User: The target is a DUF3850 domain-containing protein from Bacillus: MDASAIIEFRHVKDLNDKEGDFIFRTTKGVIDADIQDGEFDLWTGDIIPIKTHEGTKNYKVLKVKYNPLNDNNRVYFVAEHEEK

The starting nanobody, numbered sequentially, is: EVQLVESGGGVVQPGGSLRLSCAASGFTFSKNSMYWYRQAAGIERELIASIFRSGATIYVDSVKGRFTISRDNSENTMYLQMNSLRAEDTGLYYCAANSGPEDDEADYWGQGTLVTVSS

Structure prediction before any mutation:
């Protein structure tokens, strides 16, 4: 996945929600610039804070959609993570 | 039995630094993403820093550039280096782990270590 690769986050209620609602889109180059150690790579189960118009909310990655032969467009399907 | 034990909290002046530690046992440390949360009085706990199994780190805007999360898999220990501390950083700091990608109901928490930033 190179710096121009597209990374998209979509909010889903659960794994049955196949389309989800768009949250934001970025490139690997942009998101890597915000990472102090390593490079961007999220796995299912990882929890990420995402800044929304309503403030920052925590999301858990439920599914990652990508083409393993041409990894230039990743979609992370995330659900709000219940804290406590 | 999973145990997370925070240490390194204390009283510090604005502009000062502290390093927090989280000693972990009872699970495969290297296979779990690890997290720092903080809780100020009267406020819900907020996630402030993440270190993923991949090695990548993510921070909320309020701490970015001032705090650094790290881990030492050989010592089963996670750290939070806090620099340029401000009064609003005062709170109880918790380390946390998730029990794995399929079990979001069983978060593991430490007891917390208190950080007080006051002049």
């Amino acid at each position: 996945m190179d710096a121009s690769a597209i990374i998209e986050f979509r909010h889903v209620k659960d794994l049955n929600d196949k389309e989800g609602d768009f949250i934001f889109r970025t490139t690997k180059g942009v998101i890597d610039a915000d990472i102090q150690d390593g490079e961007f790579d999220l796995w299912t189960g990882d929890i990420i804070p995402i800044k929304t118009h309503e403030g920052t909310k925590n999301y858990k990655v439920l599914k990652v959609k990508y083409n393993p032969l041409n990894d230039n467009n990743r979609v992370y399907f995330v659900a709000e993570h219940e804290e406590k | 039995e999973v145990q997370l034990v925070e240490s390194g909290g204390g009283v510090v002046q604005p502009g000062g630094s502290l390093r927090l530690s989280c000693a972990a046992s009872g699970f495969t440390f290297s296979k779990n993403s690890m997290y720092w949360y903080r809780q100020a009085a009267g406020i819900e706990r907020e996630l402030i820093a993440s270190i993923f199994r991949s090695g990548a780190t993510i921070y909320v805007d309020s701490v970015k550039g001032r705090f650094t999360i790290s881990r030492d898999n050989s010592e089963n220990t996670m750290y939070l280096q806090m620099n340029s501390l401000r009064a609003e950083d005062t709170g109880l700091y918790y380390c946390a782990a998730n029990s794995g990608p399929e079990d979001d109901e069983a978060d593991y928490w430490g007891q917390g270590t208190l950080v007080t930033v006051s002049s």

Expert: All structures and binding outcomes here are computed predictions, not measurements.

User: What happens with binder Tyr35 to Val plus Arg53 to Val?

Expert: Tyr35 lies against target Ile47 and hydrogen-bonds to its backbone. Arg53 touches target Trp43, bonds to the Thr44 backbone and forms a salt bridge with Asp46. The pair is predicted to impair binding. No reliable pose emerges, and neither mutation can be blamed separately.

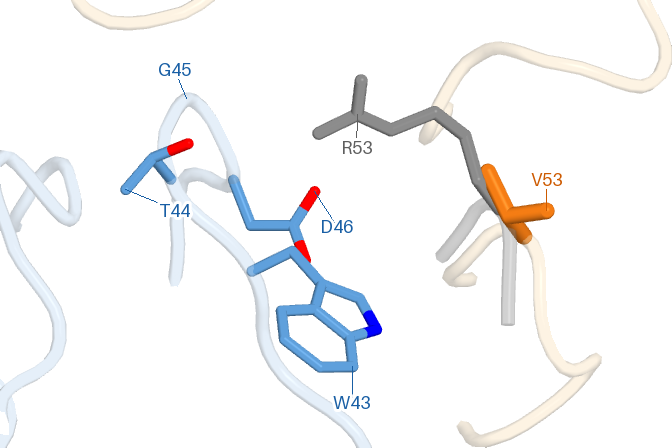
Arg53 to Val near target Trp43, Thr44 and Asp46, with the old side chain gray, the new orange and the target blue. Only one of the repeated predictions is pictured each time, with dashes for its possible hydrogen bonds; only those that persist from model to model count as bonds in the text.

User: And Arg53 to His alone?

Expert: Replacing that same arginine is predicted to impair binding. The pose is uncertain, but histidine, shorter and mostly neutral, may pair poorly with target Asp46.

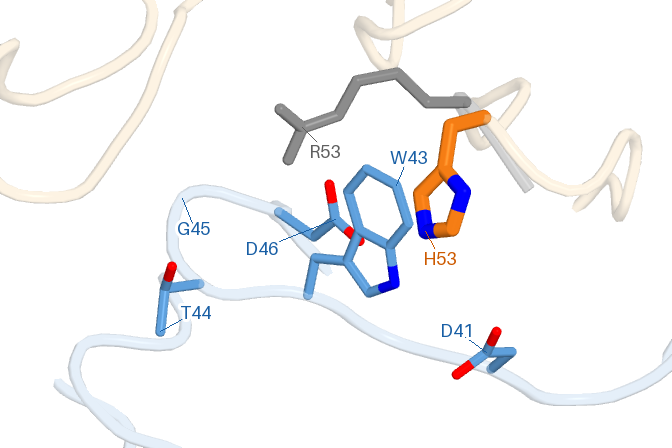
Arg53 to His near target Trp43 and Asp46.

User: What about Ile58 to Leu with Ser99 to Gly?

Expert: Ile58 rests on target Ile48 and Pro49, while Ser99 has no stable contact. Predicted binding is essentially unchanged. Leucine also reaches target Asp34 and Ile35, but contacts lost by binder Phe52 and Ser54 may offset that.

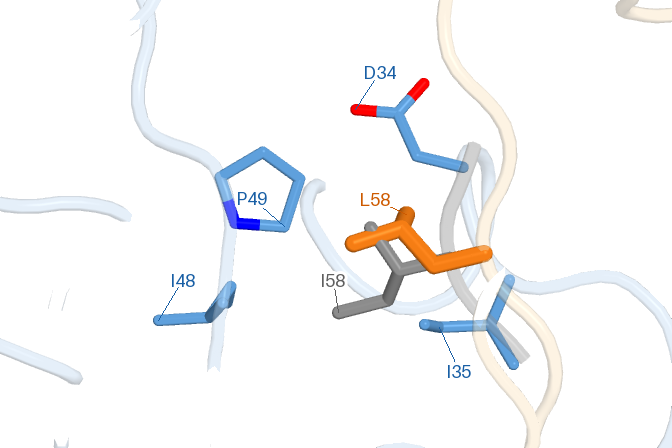
Ile58 to Leu near target Asp34, Ile35, Ile48 and Pro49.

User: How does Tyr35 to His fare?

Expert: Changing this CDR1 contact with target Ile47 is predicted to impair binding. The variant cannot be placed confidently, though histidine may be too short for tyrosine's hydrogen bond.

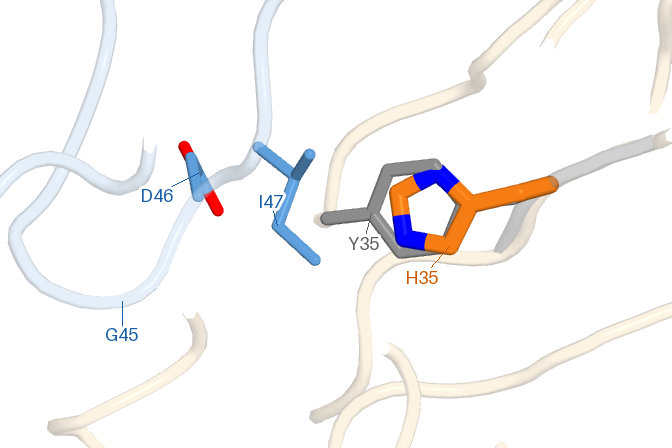
Tyr35 to His, overlaid on the parent's pose, near target Ile47.

User: And Gly55 to Asn with Ala106 to Gly?

Expert: Gly55 grazes target Asp37, and Ala106 has no lasting contact. Together the mutations are predicted to improve binding, and this variant becomes the parent. Asn55 and Gly106 only brush target Asp37 and Lys84 respectively, while binder Pro101 gains target Gly45. These small changes leave the cause unclear.

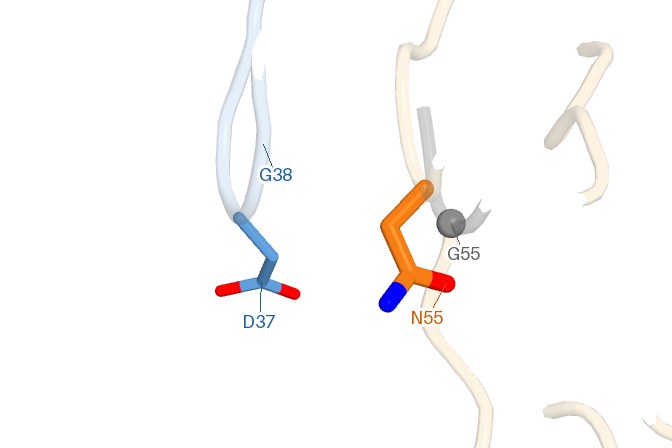
Gly55 to Asn near target Asp37 and Gly38.

User: What about Arg53 to Phe with Asn55 to Gly?

Expert: In this parent, Arg53 leans on target Trp43 and Asn55 skims Asp37. The combination is predicted to impair binding. Both contacts persist and binder Thr57 gains a bond to the target's Asp37 backbone, but binder Lys64 loses its salt bridge with target Asp34. Either mutation could be responsible.

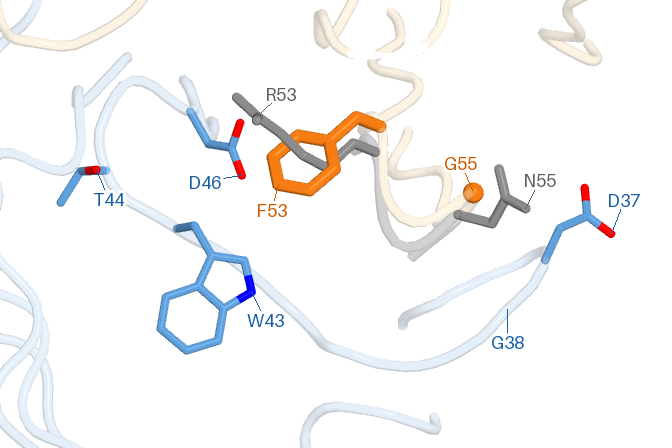
Arg53 to Phe and Asn55 to Gly near target Trp43 and Asp37.

User: Does Asp104 to Pro matter?

Expert: Asp104, in CDR3, has no regular target partner. The mutation is predicted to impair binding. Proline has no partner either, but its rigidity may reshape the loop: binder Asn98 loses target Ile47 and Lys60, and binder Pro101 loses target Gly45, although binder Asp107 gains a salt bridge to Lys60.

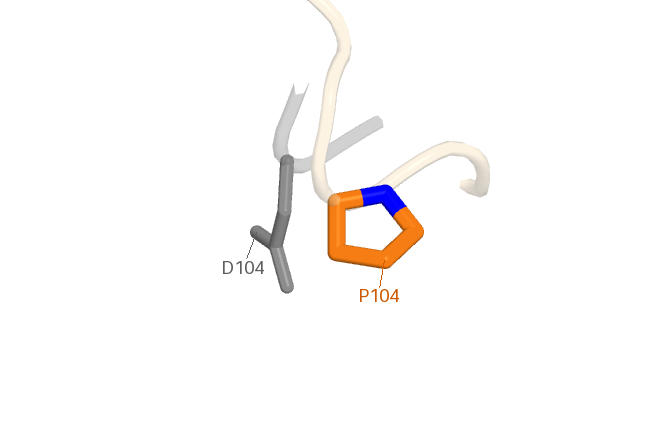
Asp104 to Pro, with no target residue close enough to show.

User: What does Ala56 to Met do?

Expert: Ala56, in CDR2, touches only target Ile35. Methionine is predicted to improve binding and is carried forward. It keeps Ile35 and reaches target Glu39, Phe40 and Leu42, so its long, flexible side chain probably covers nonpolar surface that alanine leaves open.

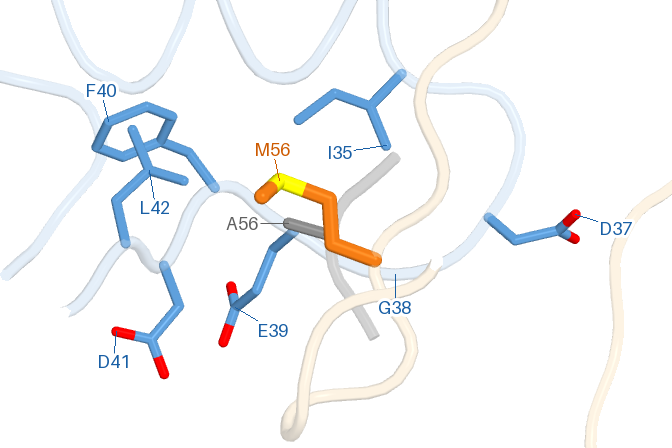
Ala56 to Met near target Ile35, Glu39, Phe40 and Leu42.

User: And Asp107 to Trp?

Expert: Asp107 hydrogen-bonds to target His81. This swap is predicted to impair binding. Tryptophan lies against target Ile47, His81 and Glu83, but the bond disappears and binder Asn98 loses target Ile47 and Lys60. The added bulk apparently fails to repay those losses.

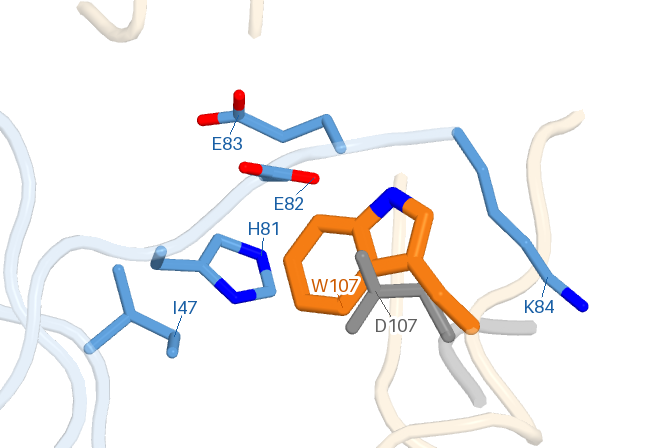
Asp107 to Trp near target Ile47, His81 and Glu83.

User: How about Phe52 to Tyr?

Expert: Phe52, in CDR2, sits against target Leu42, Asp46, Ile47 and Ile48. Tyrosine is predicted to improve binding and joins the parent. Its ring keeps all but Ile48, and it adds a hydrogen bond to the Ile47 backbone. The hydroxyl likely satisfies an exposed polar group on that strand.

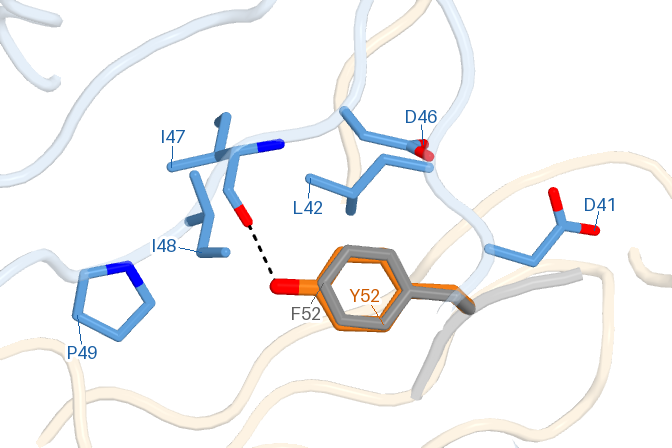
Phe52 to Tyr near target Leu42, Asp46 and Ile47.

User: What comes of Asn98 to Gln?

Expert: Asn98 touches target Ile47 and hydrogen-bonds to Lys60. Binding is predicted to stay level, so the parent stands. Glutamine contacts both without that bond, while the backbones of binder Pro101 and Glu102 engage Lys60, perhaps compensating.

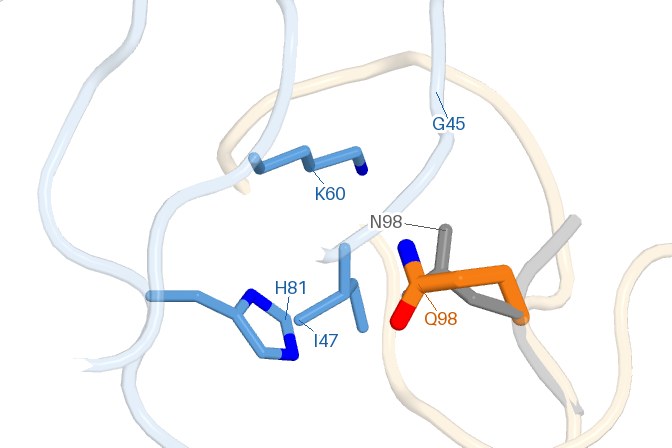
Asn98 to Gln near target Ile47 and Lys60.

User: And Tyr59 to Phe?

Expert: Tyr59 rests on target Gln36. The mutation is predicted to leave binding much the same and is not kept. Phenylalanine holds that contact, suggesting the hydroxyl is dispensable here.

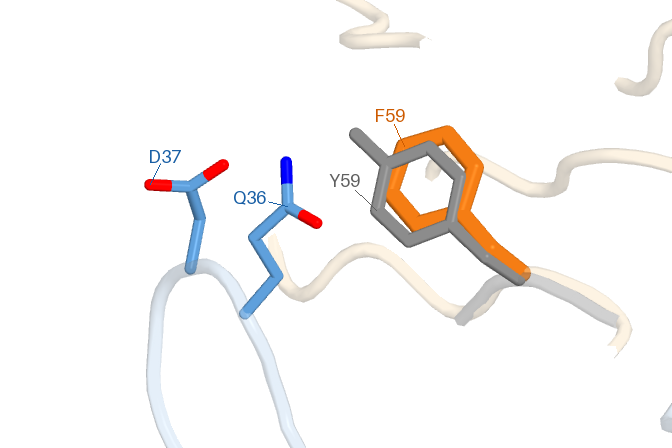
Tyr59 to Phe near target Gln36 and Asp37.

User: What about Tyr52 to Phe with Gly100 to Phe?

Expert: Tyr52 bonds to the target's Ile47 backbone, and Gly100's backbone bonds to target Lys60. This variant is predicted to impair binding severely. Both bonds vanish, and Phe100 only grazes target Thr44 and Lys60, though binder Ser99 picks up a bond to Lys60. Losing the hydroxyl probably contributes, but the share due to Phe100 is not isolated.

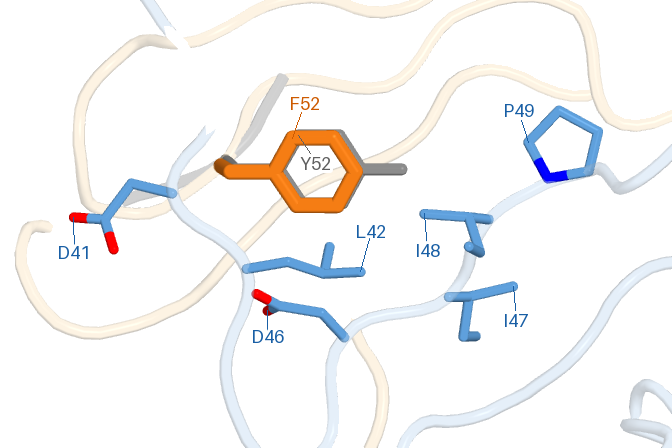
Tyr52 to Phe near target Leu42, Asp46 and Ile47.

User: How does Tyr35 to Ala do?

Expert: Tyr35 still packs against and bonds to target Ile47. Alanine is predicted to impair binding greatly. It makes no consistent contact, presumably being too short, and binder Tyr37 also loses its hydrogen bond to target Glu83.

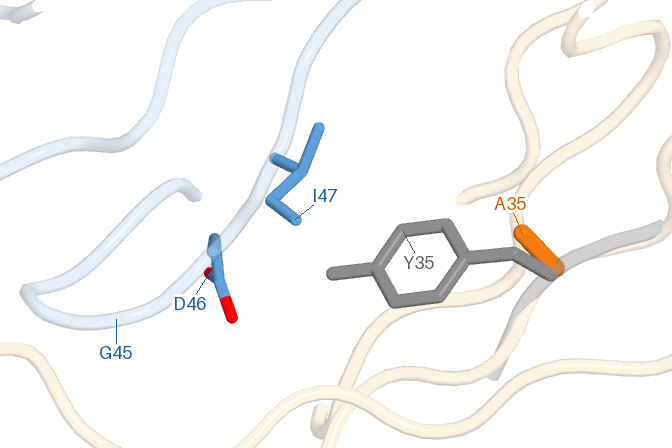
Tyr35 to Ala near target Gly45, Asp46 and Ile47.

User: And Pro101 to Asp?

Expert: Pro101 lies against target Thr44, Gly45 and Leu62. Little change in binding is predicted, and the parent stays. Aspartate merely brushes target Lys60, so proline's packing seems expendable.

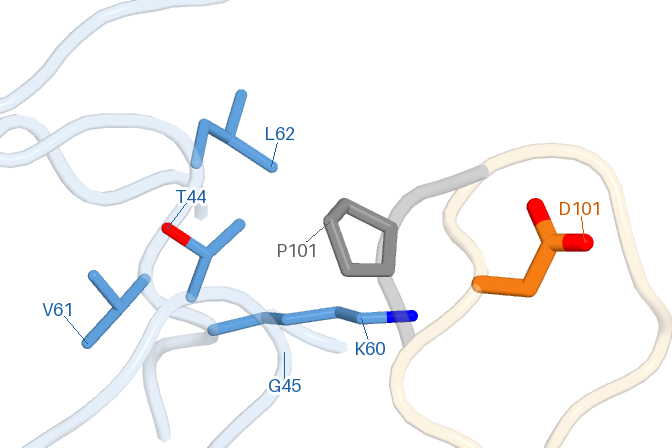
Pro101 to Asp near target Thr44, Lys60 and Leu62.

User: What about Asn98 to Ser with Pro101 to Glu?

Expert: Asn98 meets target Ile47 and Lys60, and Pro101 has the contacts just described. Predicted binding holds steady, and neither mutation is kept. Serine skims target Gly45 and Ile47, and glutamate touches Thr44. A salt bridge regained between binder Arg53 and target Asp46 may balance the losses.

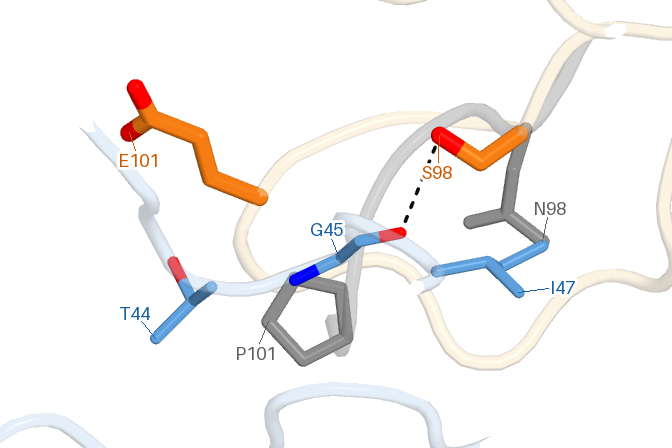
Asn98 to Ser and Pro101 to Glu near target Thr44 and Ile47, with the parent overlaid on the new pose.

User: And Tyr35 to Leu with Gly100 to Leu?

Expert: The original residues hydrogen-bond to target Ile47 and Lys60 respectively. Replacing both is predicted to impair binding. Leu35 still touches Ile47 but lacks the hydroxyl, and Leu100 hardly reaches the target, with binder Ser99 bonding to Lys60 instead. The lost bonds are a plausible cause, though the two effects cannot be separated.

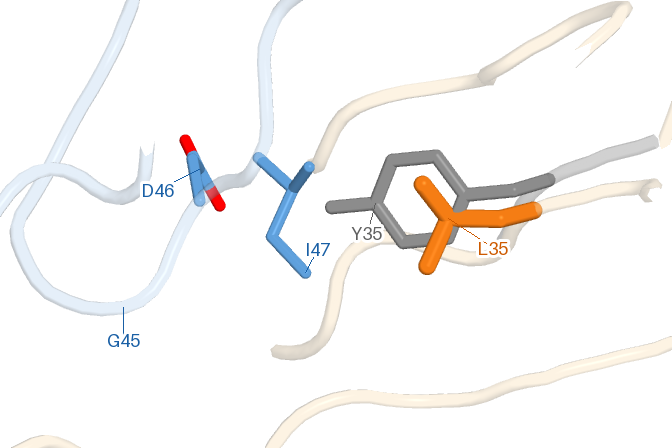
Tyr35 to Leu near target Asp46 and Ile47.

User: Which design is best overall, and what does this target want?

Expert: The best carries Phe52 to Tyr, Gly55 to Asn, Ala56 to Met and Ala106 to Gly. This set is predicted to improve binding greatly over the start, with moderate confidence in the modelled interface.

Its sequence is: EVQLVESGGGVVQPGGSLRLSCAASGFTFSKNSMYWYRQAAGIERELIASIYRSNMTIYVDSVKGRFTISRDNSENTMYLQMNSLRAEDTGLYYCAANSGPEDDEGDYWGQGTLVTVSS

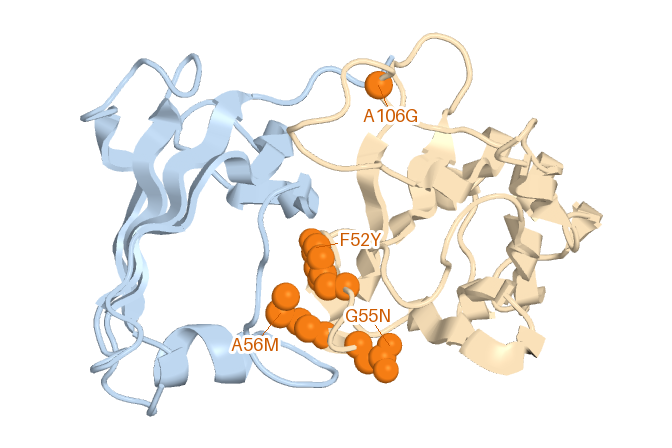
The final complex, with the target pale blue, the binder pale orange and the changed side chains as orange spheres.

The predictions favor tyrosines at binder positions 35 and 52, each packing on the target's Ile47 strand and hydrogen-bonding to its backbone. They also favor a long nonpolar side chain, methionine, at 56 to reach target Ile35, Phe40 and Leu42, arginine at 53 beside target Trp43 and Asp46, and aspartate at 107 for target His81. Binder Asn55 and Gly106 are supported only as a pair.

Binder positions 58, 59, 98 and 101 tolerate the substitutions tried, without predicted gain. The predictions argue against smaller residues at 35, replacing Arg53, proline at 104 and tryptophan at 107. Bulk at 100 is also suspect, though it appears only alongside other mutations.